# Substitutions in a minibinder against a bacterial family 7 solute-binding protein

The target was a family 7 extracellular solute-binding protein from Enterobacteriaceae, possibly a single domain of it.

Target sequence: MDSTKDKGFFALSAYVAGTRSFYAKKPITKPEDLKGLKIRVQPSPTTIKMIELMGGSPTPISFGEVYTAMQQGVVDGAENNVPSWVQTRHIEIAKVFSEDEHASIPDFLVISIKTWNKLTPEQQQILETAAKKSEAYQQKLWEKIDADTRAQAKAMGGKL

Starting binder sequence: SPSPKEKVLKEAEDLLREVEKNHGKESKDEIESILKALFRAGISSEIISDFIAFLRKNLNPYR

The two are predicted to dock like this:
């Protein structure tokens, strides 16, 4: 069997929850603003390198540790979307969201090729249609959540 | 113990209740229509359960 065959999956749907931007106690509008700052990042080599190249100090820790790390001064800021900044209450410590939109990270609904091939053509079409409809709905919902949390951030004293 | 189909129907009911509570009846009806099409097509409980989990994650992407 040819070893170059597909790794056995493809994406039925791709969801994007906005873009990622920096948040900290002070604005970060240019790379020089990152100098001397410890920035929480996802443990991703790409994101670590990006922060390093911009002159910051990346601190890869889990998402659930970020609030405590910011509270204790282990990190000076982090990066994410507006809903995450508000929902996690990171906004209570890091009140300035600098919307530089440096990254966009999709989430994928995947199906194995093996599982896909067990479906009839009619079942394949119905699943694809369901995935497309859910994408359209999620985009509409995301826009509302983003708008609502931006308003909430202002009410909480956040600066965008 | 509940069959795979009974488990996924419960998962669907829970998702729809959460969607209606958080986002309203129109949202619940739209998601319900999508899920009903999958069930009517005879798509396996495993695939539908994965689809439901993905929706639950991404209808609240900041969790």
């Amino acid at each position: 069997m040819d070893s170059t065959k597909d790794k056995g999956f493809f994406a039925l749907s791709a969801y994007v929850a906005g873009t990622r931007s920096f948040y900290a106690k002070k604005p970060i509008t240019k790379p020089e603003d990152l100098k001397g700052l410890k920035i929480r990042v996802q443990p991703s080599p790409t994101t670590i390198k990006m922060i390093e190249l911009m002159g910051g100090s990346p601190t890869p820790i889990s998402f659930g540790e970020v609030y405590t790390a910011m509270q204790q001064g282990v990190v000076d800021g982090a990066e994410n979307n507006v809903p995450s900044w508000v929902q996690t209450r990171h906004i209570e410590i890091a009140k300035v969201f600098s919307e530089d939109e440096h990254a966009s990270i999709p989430d994928f609904l995947v199906i194995s090729i093996k599982t896909w091939n067990k479906l009839t053509p009619e079942q394949q079409q119905i699943l694809e249609t369901a995935a497309k409809k859910s994408e359209a709905y999620q985009q509409k919902l995301w826009e509302k959540i983003d708008a609502d949390t931006r308003a909430q951030a202002k009410a909480m004293g956040g600066k965008l | 113990s509940p069959s795979p189909k009974e488990k996924v129907l419960k998962e669907a009911e829970d998702l729809l209740r959460e969607v209606e509570k958080n986002h309203g009846k129109e949202s619940k009806d739209e998601i319900e229509s999508i899920l009903k099409a999958l069930f009517r097509a005879g798509i396996s409980s495993e695939i539908i359960s994965d689809f439901i989990a993905f929706l639950r994650k991404n209808l609240n992407p900041y969790r």

All structures and changes in binding described here were computed predictions, not measurements.

Design 1. When Glu30 to Leu was applied to the starting binder, predicted binding fell sharply. Glu30, in binder helix 2, had packed against target Tyr137. The variant could not be placed reliably on the target, and the loss of that contact alone did not explain so large an effect. The starting binder remained the parent.

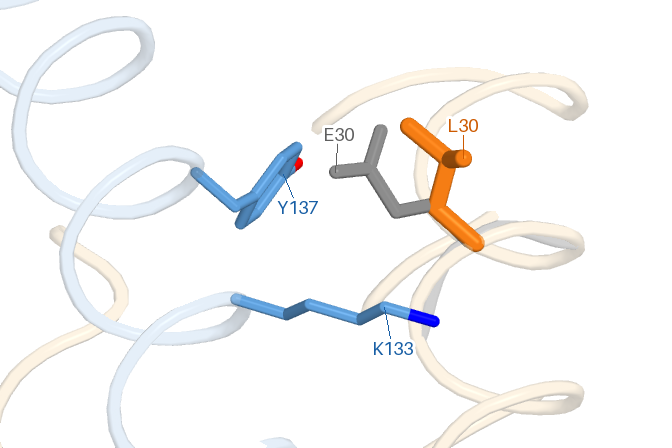
Glu30 to Leu, laid onto the parent's pose, with the old side chain gray, the new one orange, and target Lys133 and Tyr137 blue. Only one of the repeated predictions is pictured each time, with dashes for its possible hydrogen bonds; the discussion ignores those that don't recur across predictions.

Design 2. Against the parent, Ile43 to Leu with Leu59 to Ile was predicted to give a better binder. In the loop between helices 2 and 3, Leu43 kept the packing on target Gln123 and Leu127 and also reached Leu119. In helix 3, Ile59 retained target Leu141 but lost Tyr137, while binder Tyr62 gained a hydrogen bond to target Gln87. Fuller nonpolar packing at position 43 may have helped, although neither substitution was tested alone. This design became the parent.

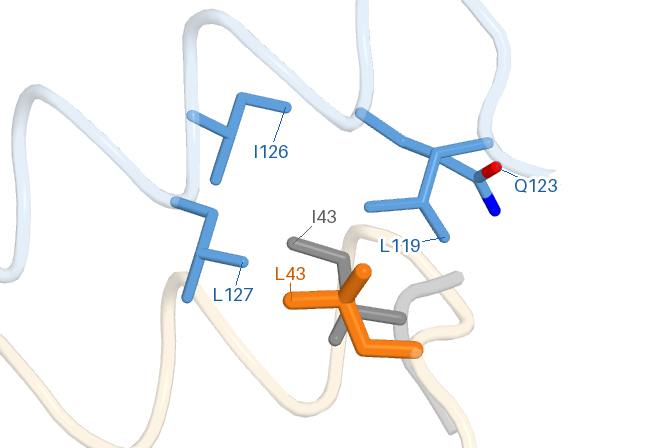
Ile43 to Leu, with target Leu119, Gln123, Ile126 and Leu127.

Design 3. With Ala41 to Ile and Tyr62 to Thr, the parent was by far the better predicted binder, and it was retained. Ala41, in helix 2, had packed on target Ile126 and made a backbone hydrogen bond to Gln123. Tyr62, in the C-terminal loop, had rested against target Pro83 and Gln87. No dependable complex emerged, so crowding at position 41 and lost packing at 62 could not be told apart.

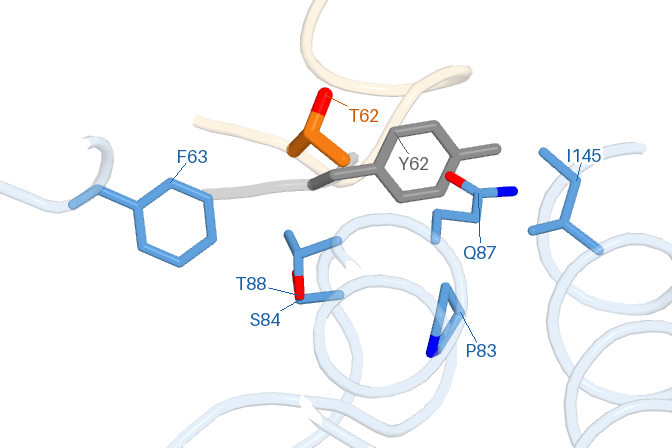
Tyr62 to Thr, with target residues including Phe63, Pro83 and Gln87.

Design 4. The substitutions modelled next were Ile34 to His and Arg63 to Leu, which appeared to impair binding severely. Ile34, in helix 2, had packed on target Ala130, Lys133 and Ser134, and the terminal Arg63 had formed a salt bridge with target Asp107. The variant's placement was uncertain. Either added polarity at 34 or lost charge at 63 could have been responsible, and both were discarded.

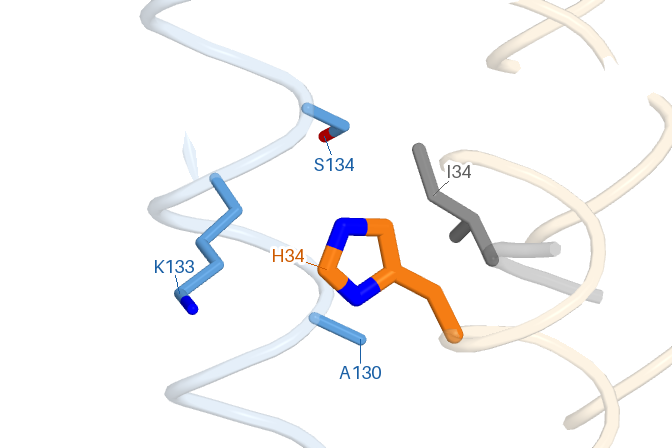
Ile34 to His, with target Ala130, Lys133 and Ser134.

Design 5. The predicted affinity of the Phe54 to His variant increased. Phe54, in helix 3, had lain against target Tyr15, Asp107, Phe108 and Leu109, whereas His54 packed only on Leu109. Binder Leu55 newly engaged target Tyr15 and Ser134, while binder Tyr62 lost its Pro83 packing and its Gln87 hydrogen bond. The smaller, more polar ring may have suited the neighborhood of Asp107 and let the helix settle differently. His54 was carried forward.

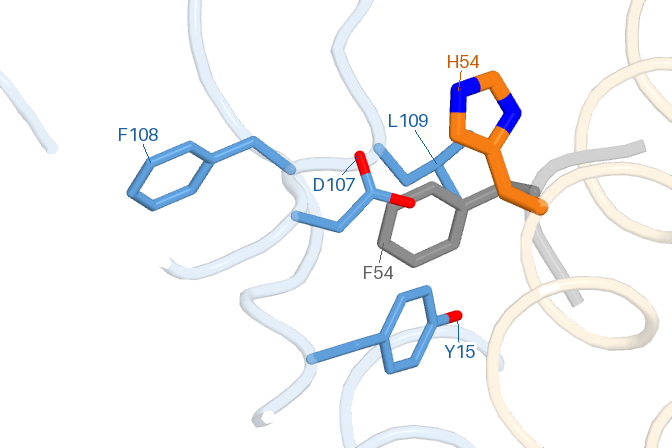
Phe54 to His, with target Tyr15, Asp107, Phe108 and Leu109.

Design 6. When Ile34 to Tyr was applied, predicted binding stayed about level. Tyr34 gave up target Ala130, kept Lys133 and Ser134, and hydrogen-bonded to the Lys133 backbone. Binder His54 also touched target Tyr15. The new interactions plausibly offset the lost packing, and the parent was unchanged.

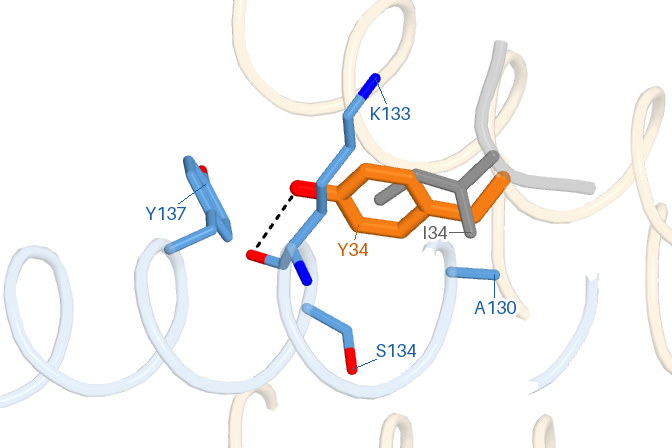
Ile34 to Tyr, with target Ala130, Lys133, Ser134 and Tyr137.

Design 7. Relative to the parent, Ser27 to Gly, Ala41 to Leu and His54 to Gln were predicted to give a much poorer binder. Ser27, in helix 2, had hydrogen-bonded to target Tyr137, Ala41 had lain against Ile126, and His54 against Leu109. No convincing binding mode was found. Glycine can destabilize a helix and leucine might have crowded position 41, but no cause was isolated and none of the changes was kept.

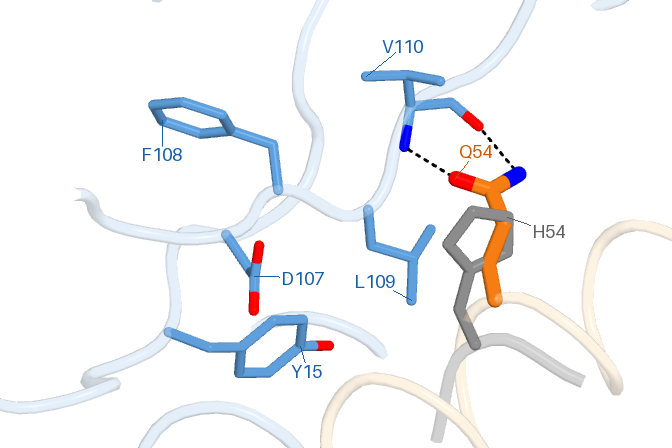
His54 to Gln, with target residues including Tyr15, Asp107 and Leu109.

Design 8. With His23 to Ala and Phe51 to Asn, the parent remained far ahead in predicted binding. His23, in helix 1, had packed on target Leu141, and Phe51, in helix 3, had covered Leu109, Ala130, Ala131 and Ser134. The binder moved to a different pose, with Ala23 against target Lys118 and Asn51 making no lasting contact. A small polar amide was probably ill suited to that largely nonpolar patch, although Ala23 may have contributed.

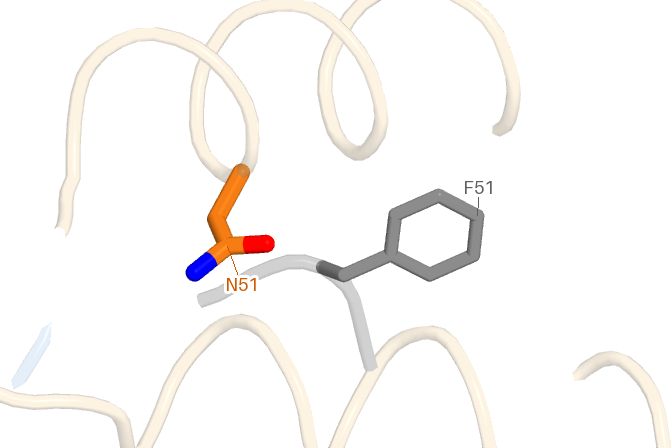
Phe51 to Asn, with the parent laid onto the new pose and no target residue near enough to be drawn.

Design 9. Ala37 to Glu, Asn58 to Ala and Tyr62 to Ile were modelled together and appeared to enhance binding. Position 37, in helix 2, only grazed target Ile126 before and after. Ala58, in helix 3, kept target Tyr15 and Gln138, including a backbone hydrogen bond to the latter, but released Asp107, as did binder Lys57. Where Tyr62 had packed only on target Gln87, Ile62 also reached Phe63, Ser84 and Thr88. Binder Pro61 and Arg63 gained backbone hydrogen bonds to target Asn81 and Gln42, respectively. Closer seating of the C-terminal loop may explain the gain, which could not be assigned to one substitution. All three entered the new parent.

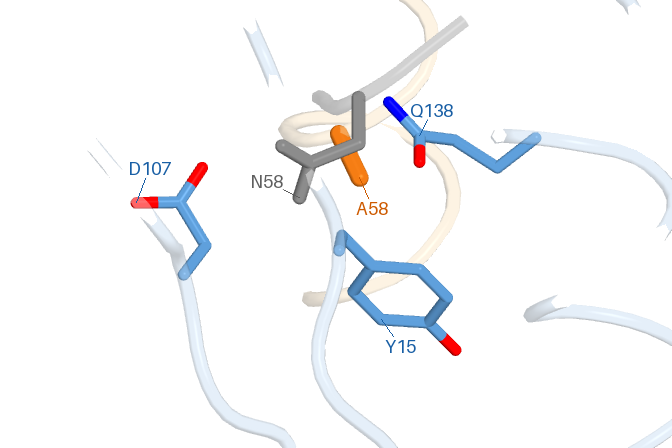
Asn58 to Ala, with target Tyr15, Asp107 and Gln138.

Design 10. The predicted affinity of the variant with Glu30 to Asp, Ala58 to Thr and Arg63 to Tyr decreased greatly. Asp30 kept target Tyr137 but lost the salt bridge Glu30 made with Lys140, and Thr58 added packing on Asp107. Arg63 had packed on target Ala17, paired with Asp107 and made backbone hydrogen bonds to Gln42 and Ser84, whereas Tyr63 merely rested on target Phe63. Loss of this terminal anchor was a plausible cause. The parent was retained.

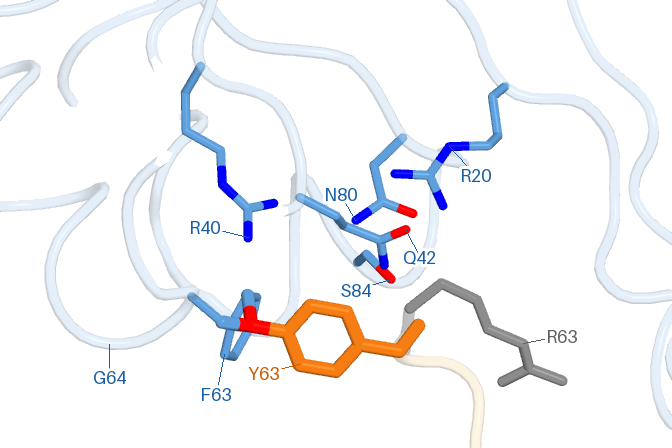
Arg63 to Tyr, with target residues including Gln42, Phe63 and Ser84.

Design 11. When Glu30 to Gln and Leu43 to Ala were applied, predicted binding went down. Gln30 stayed on target Tyr137 without the Lys140 salt bridge. Ala43 lost target Leu119 and Leu127 and only brushed Gln123, presumably leaving the nonpolar patch uncovered. A new salt bridge from binder Glu37 to target Lys133 did not compensate, and the pair was dropped.

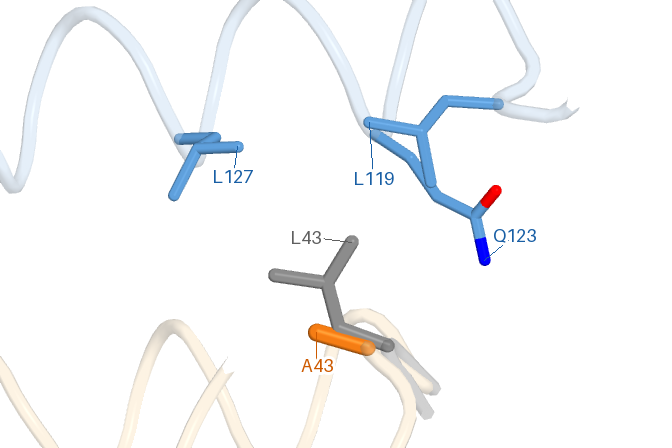
Leu43 to Ala, with target Leu119, Gln123 and Leu127.

Design 12. Against the parent, Glu30 to Val was predicted to leave binding essentially unchanged. Val30 packed on target Tyr137 but could not pair with Lys140, suggesting that this salt bridge was dispensable. The contacts did not reveal why valine was tolerated when leucine, in the starting binder, was not. Glu30 was kept.

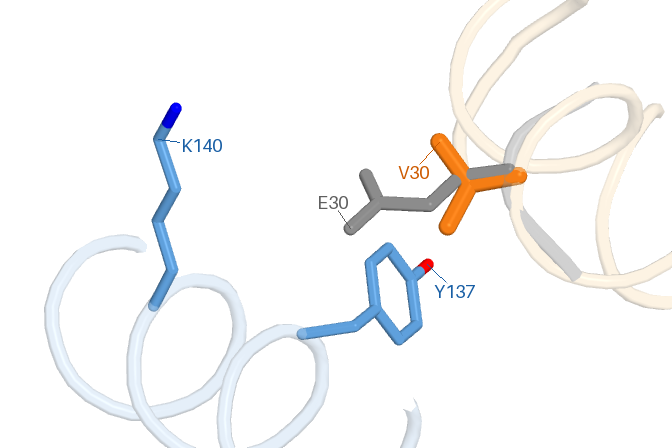
Glu30 to Val, with target Tyr137 and Lys140.

Design 13. With Ser27 to Pro, Ile34 to His and Phe51 to Asn, the parent remained the better predicted binder. Pro27 lost target Tyr137, and His34 left Lys133 and Ser134 to hydrogen-bond with that tyrosine. Asn51 retained only target Leu109, and binder Leu38 and Leu43 both lost target Leu127. New salt bridges formed at target Lys133 and Lys140, but thinner nonpolar packing and a proline within helix 2 probably outweighed them.

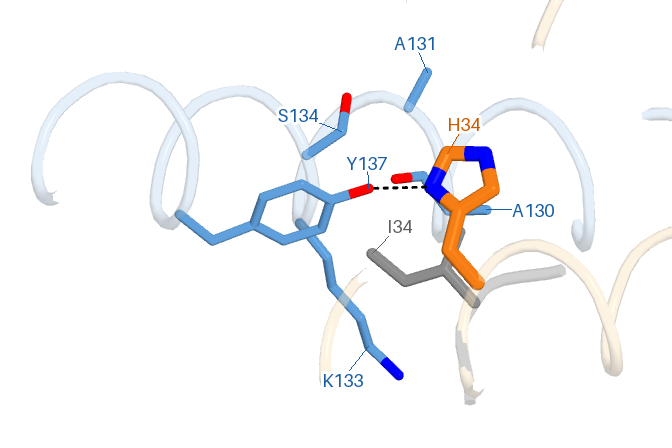
Ile34 to His, with target residues including Ala130, Ser134 and Tyr137.

Design 14. Glu30 to Gln and Leu55 to Ile were modelled together and appeared to leave binding largely unaffected. Gln30 again lacked the bridge to target Lys140, while Ile55, in helix 3, preserved the packing on Tyr15 and Ser134. Binder Lys57 paired with target Asp107, and His54 hydrogen-bonded to the target's Phe108 backbone. This tolerance of Gln30 pointed to Ala43 as the likelier liability in design 11. The parent was unchanged.

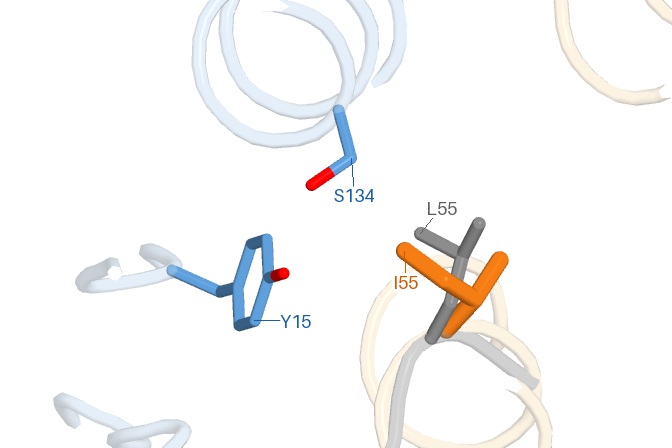
Leu55 to Ile, with target Tyr15 and Ser134.

Design 15. The predicted affinity of the variant with Arg40 to Gln, Ala58 to Lys and Arg63 to Tyr dropped steeply. Position 40, in helix 2, made no persistent contact in either form. Lys58 formed a salt bridge with target Asp107 but lost Gln138. Tyr63 came away from the target, and binder Pro61 lost target Asn81 and Pro83. The new charge pair apparently could not make up for a loosened C-terminal loop, and the parent was kept.

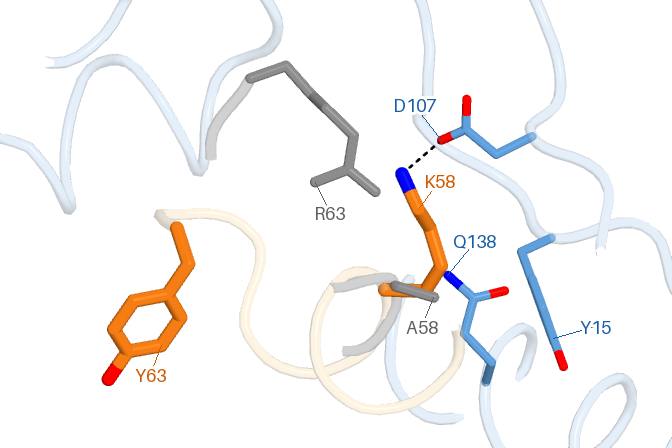
Arg63 to Tyr and Ala58 to Lys, with the parent laid onto the new pose beside target Tyr15, Asp107 and Gln138.

Design 16. When Ile47 to Leu, His54 to Trp and Pro61 to Lys were applied, predicted binding declined. Leu47, in helix 3, exchanged target Thr115 and Leu127 for Leu119. Trp54 added packing on target Asp107, while binder Leu55 lost target Tyr15, partly reversing the pattern of design 5. Lys61 kept target Trp142 but lost Pro83, Ile145 and the backbone hydrogen bond to Asn81. Any of these losses could have mattered, and no substitution was retained.

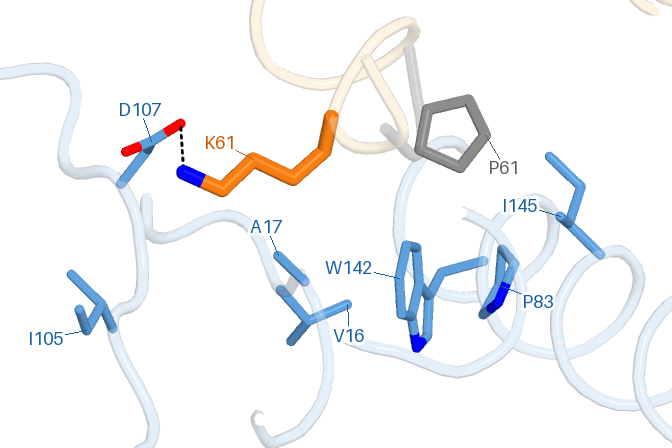
Pro61 to Lys, with target residues including Pro83, Trp142 and Ile145.

Design 17. Compared with the parent, Ser27 to Ala with Glu37 to Lys was predicted to bind about equally well. Ala27 still packed on target Tyr137 and hydrogen-bonded to it through the backbone, so the serine hydroxyl seemed unnecessary. Binder Ile31 lost its contact with that tyrosine. Lys37 lay near the like charge of target Lys133 without evident net cost. The parent was retained.

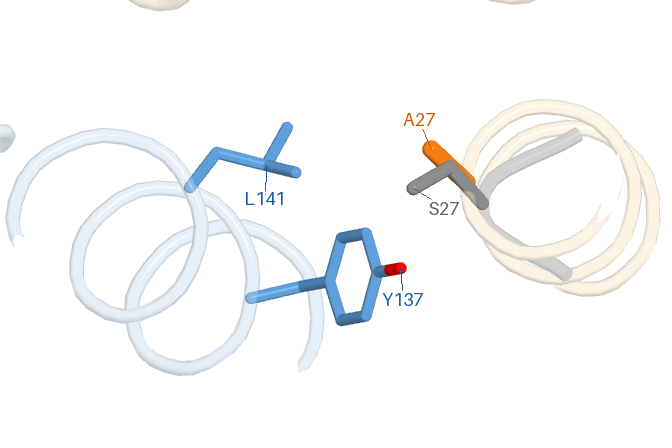
Ser27 to Ala, with target Tyr137 and Leu141.

Design 9 was the best overall, with a confidently modelled interface and far better predicted binding than the starting binder. It carried Ala37 to Glu, Ile43 to Leu, Phe54 to His, Asn58 to Ala, Leu59 to Ile and Tyr62 to Ile.

Final binder sequence: SPSPKEKVLKEAEDLLREVEKNHGKESKDEIESILKELFRAGLSSEIISDFIAHLRKAINPIR

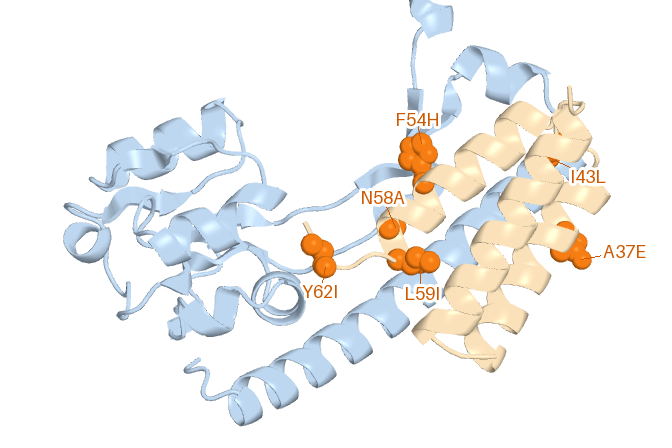
The final complex, with the target pale blue, the binder pale orange and side chains that differ from the start as orange spheres.

The predictions favored nonpolar coverage of the target surface formed by Leu109, Leu119, Leu127, Ala130 and Ala131, supplied by binder Ile34, Leu38, Leu43, Ile47 and Phe51. They preferred histidine to phenylalanine at binder position 54, with leucine or isoleucine at 55 against target Tyr15. They also favored a closely seated C-terminal segment, with Ala58 by target Gln138, Pro61 against Trp142, Ile62 against Phe63 and Gln87, and Arg63 paired with Asp107. Beside target Tyr137, binder position 27 accepted serine or alanine, and position 30 accepted glutamate, glutamine or valine.

The predictions disfavored leucine at binder position 30 in the starting background. Poorer designs also contained glycine or proline at 27, histidine at 34, larger residues at 41, alanine at 43, asparagine at 51, or replacements of Pro61 or Arg63, although these were tested only in combination. Added salt bridges did not rescue predicted binding when nonpolar packing or the terminal anchor was lost.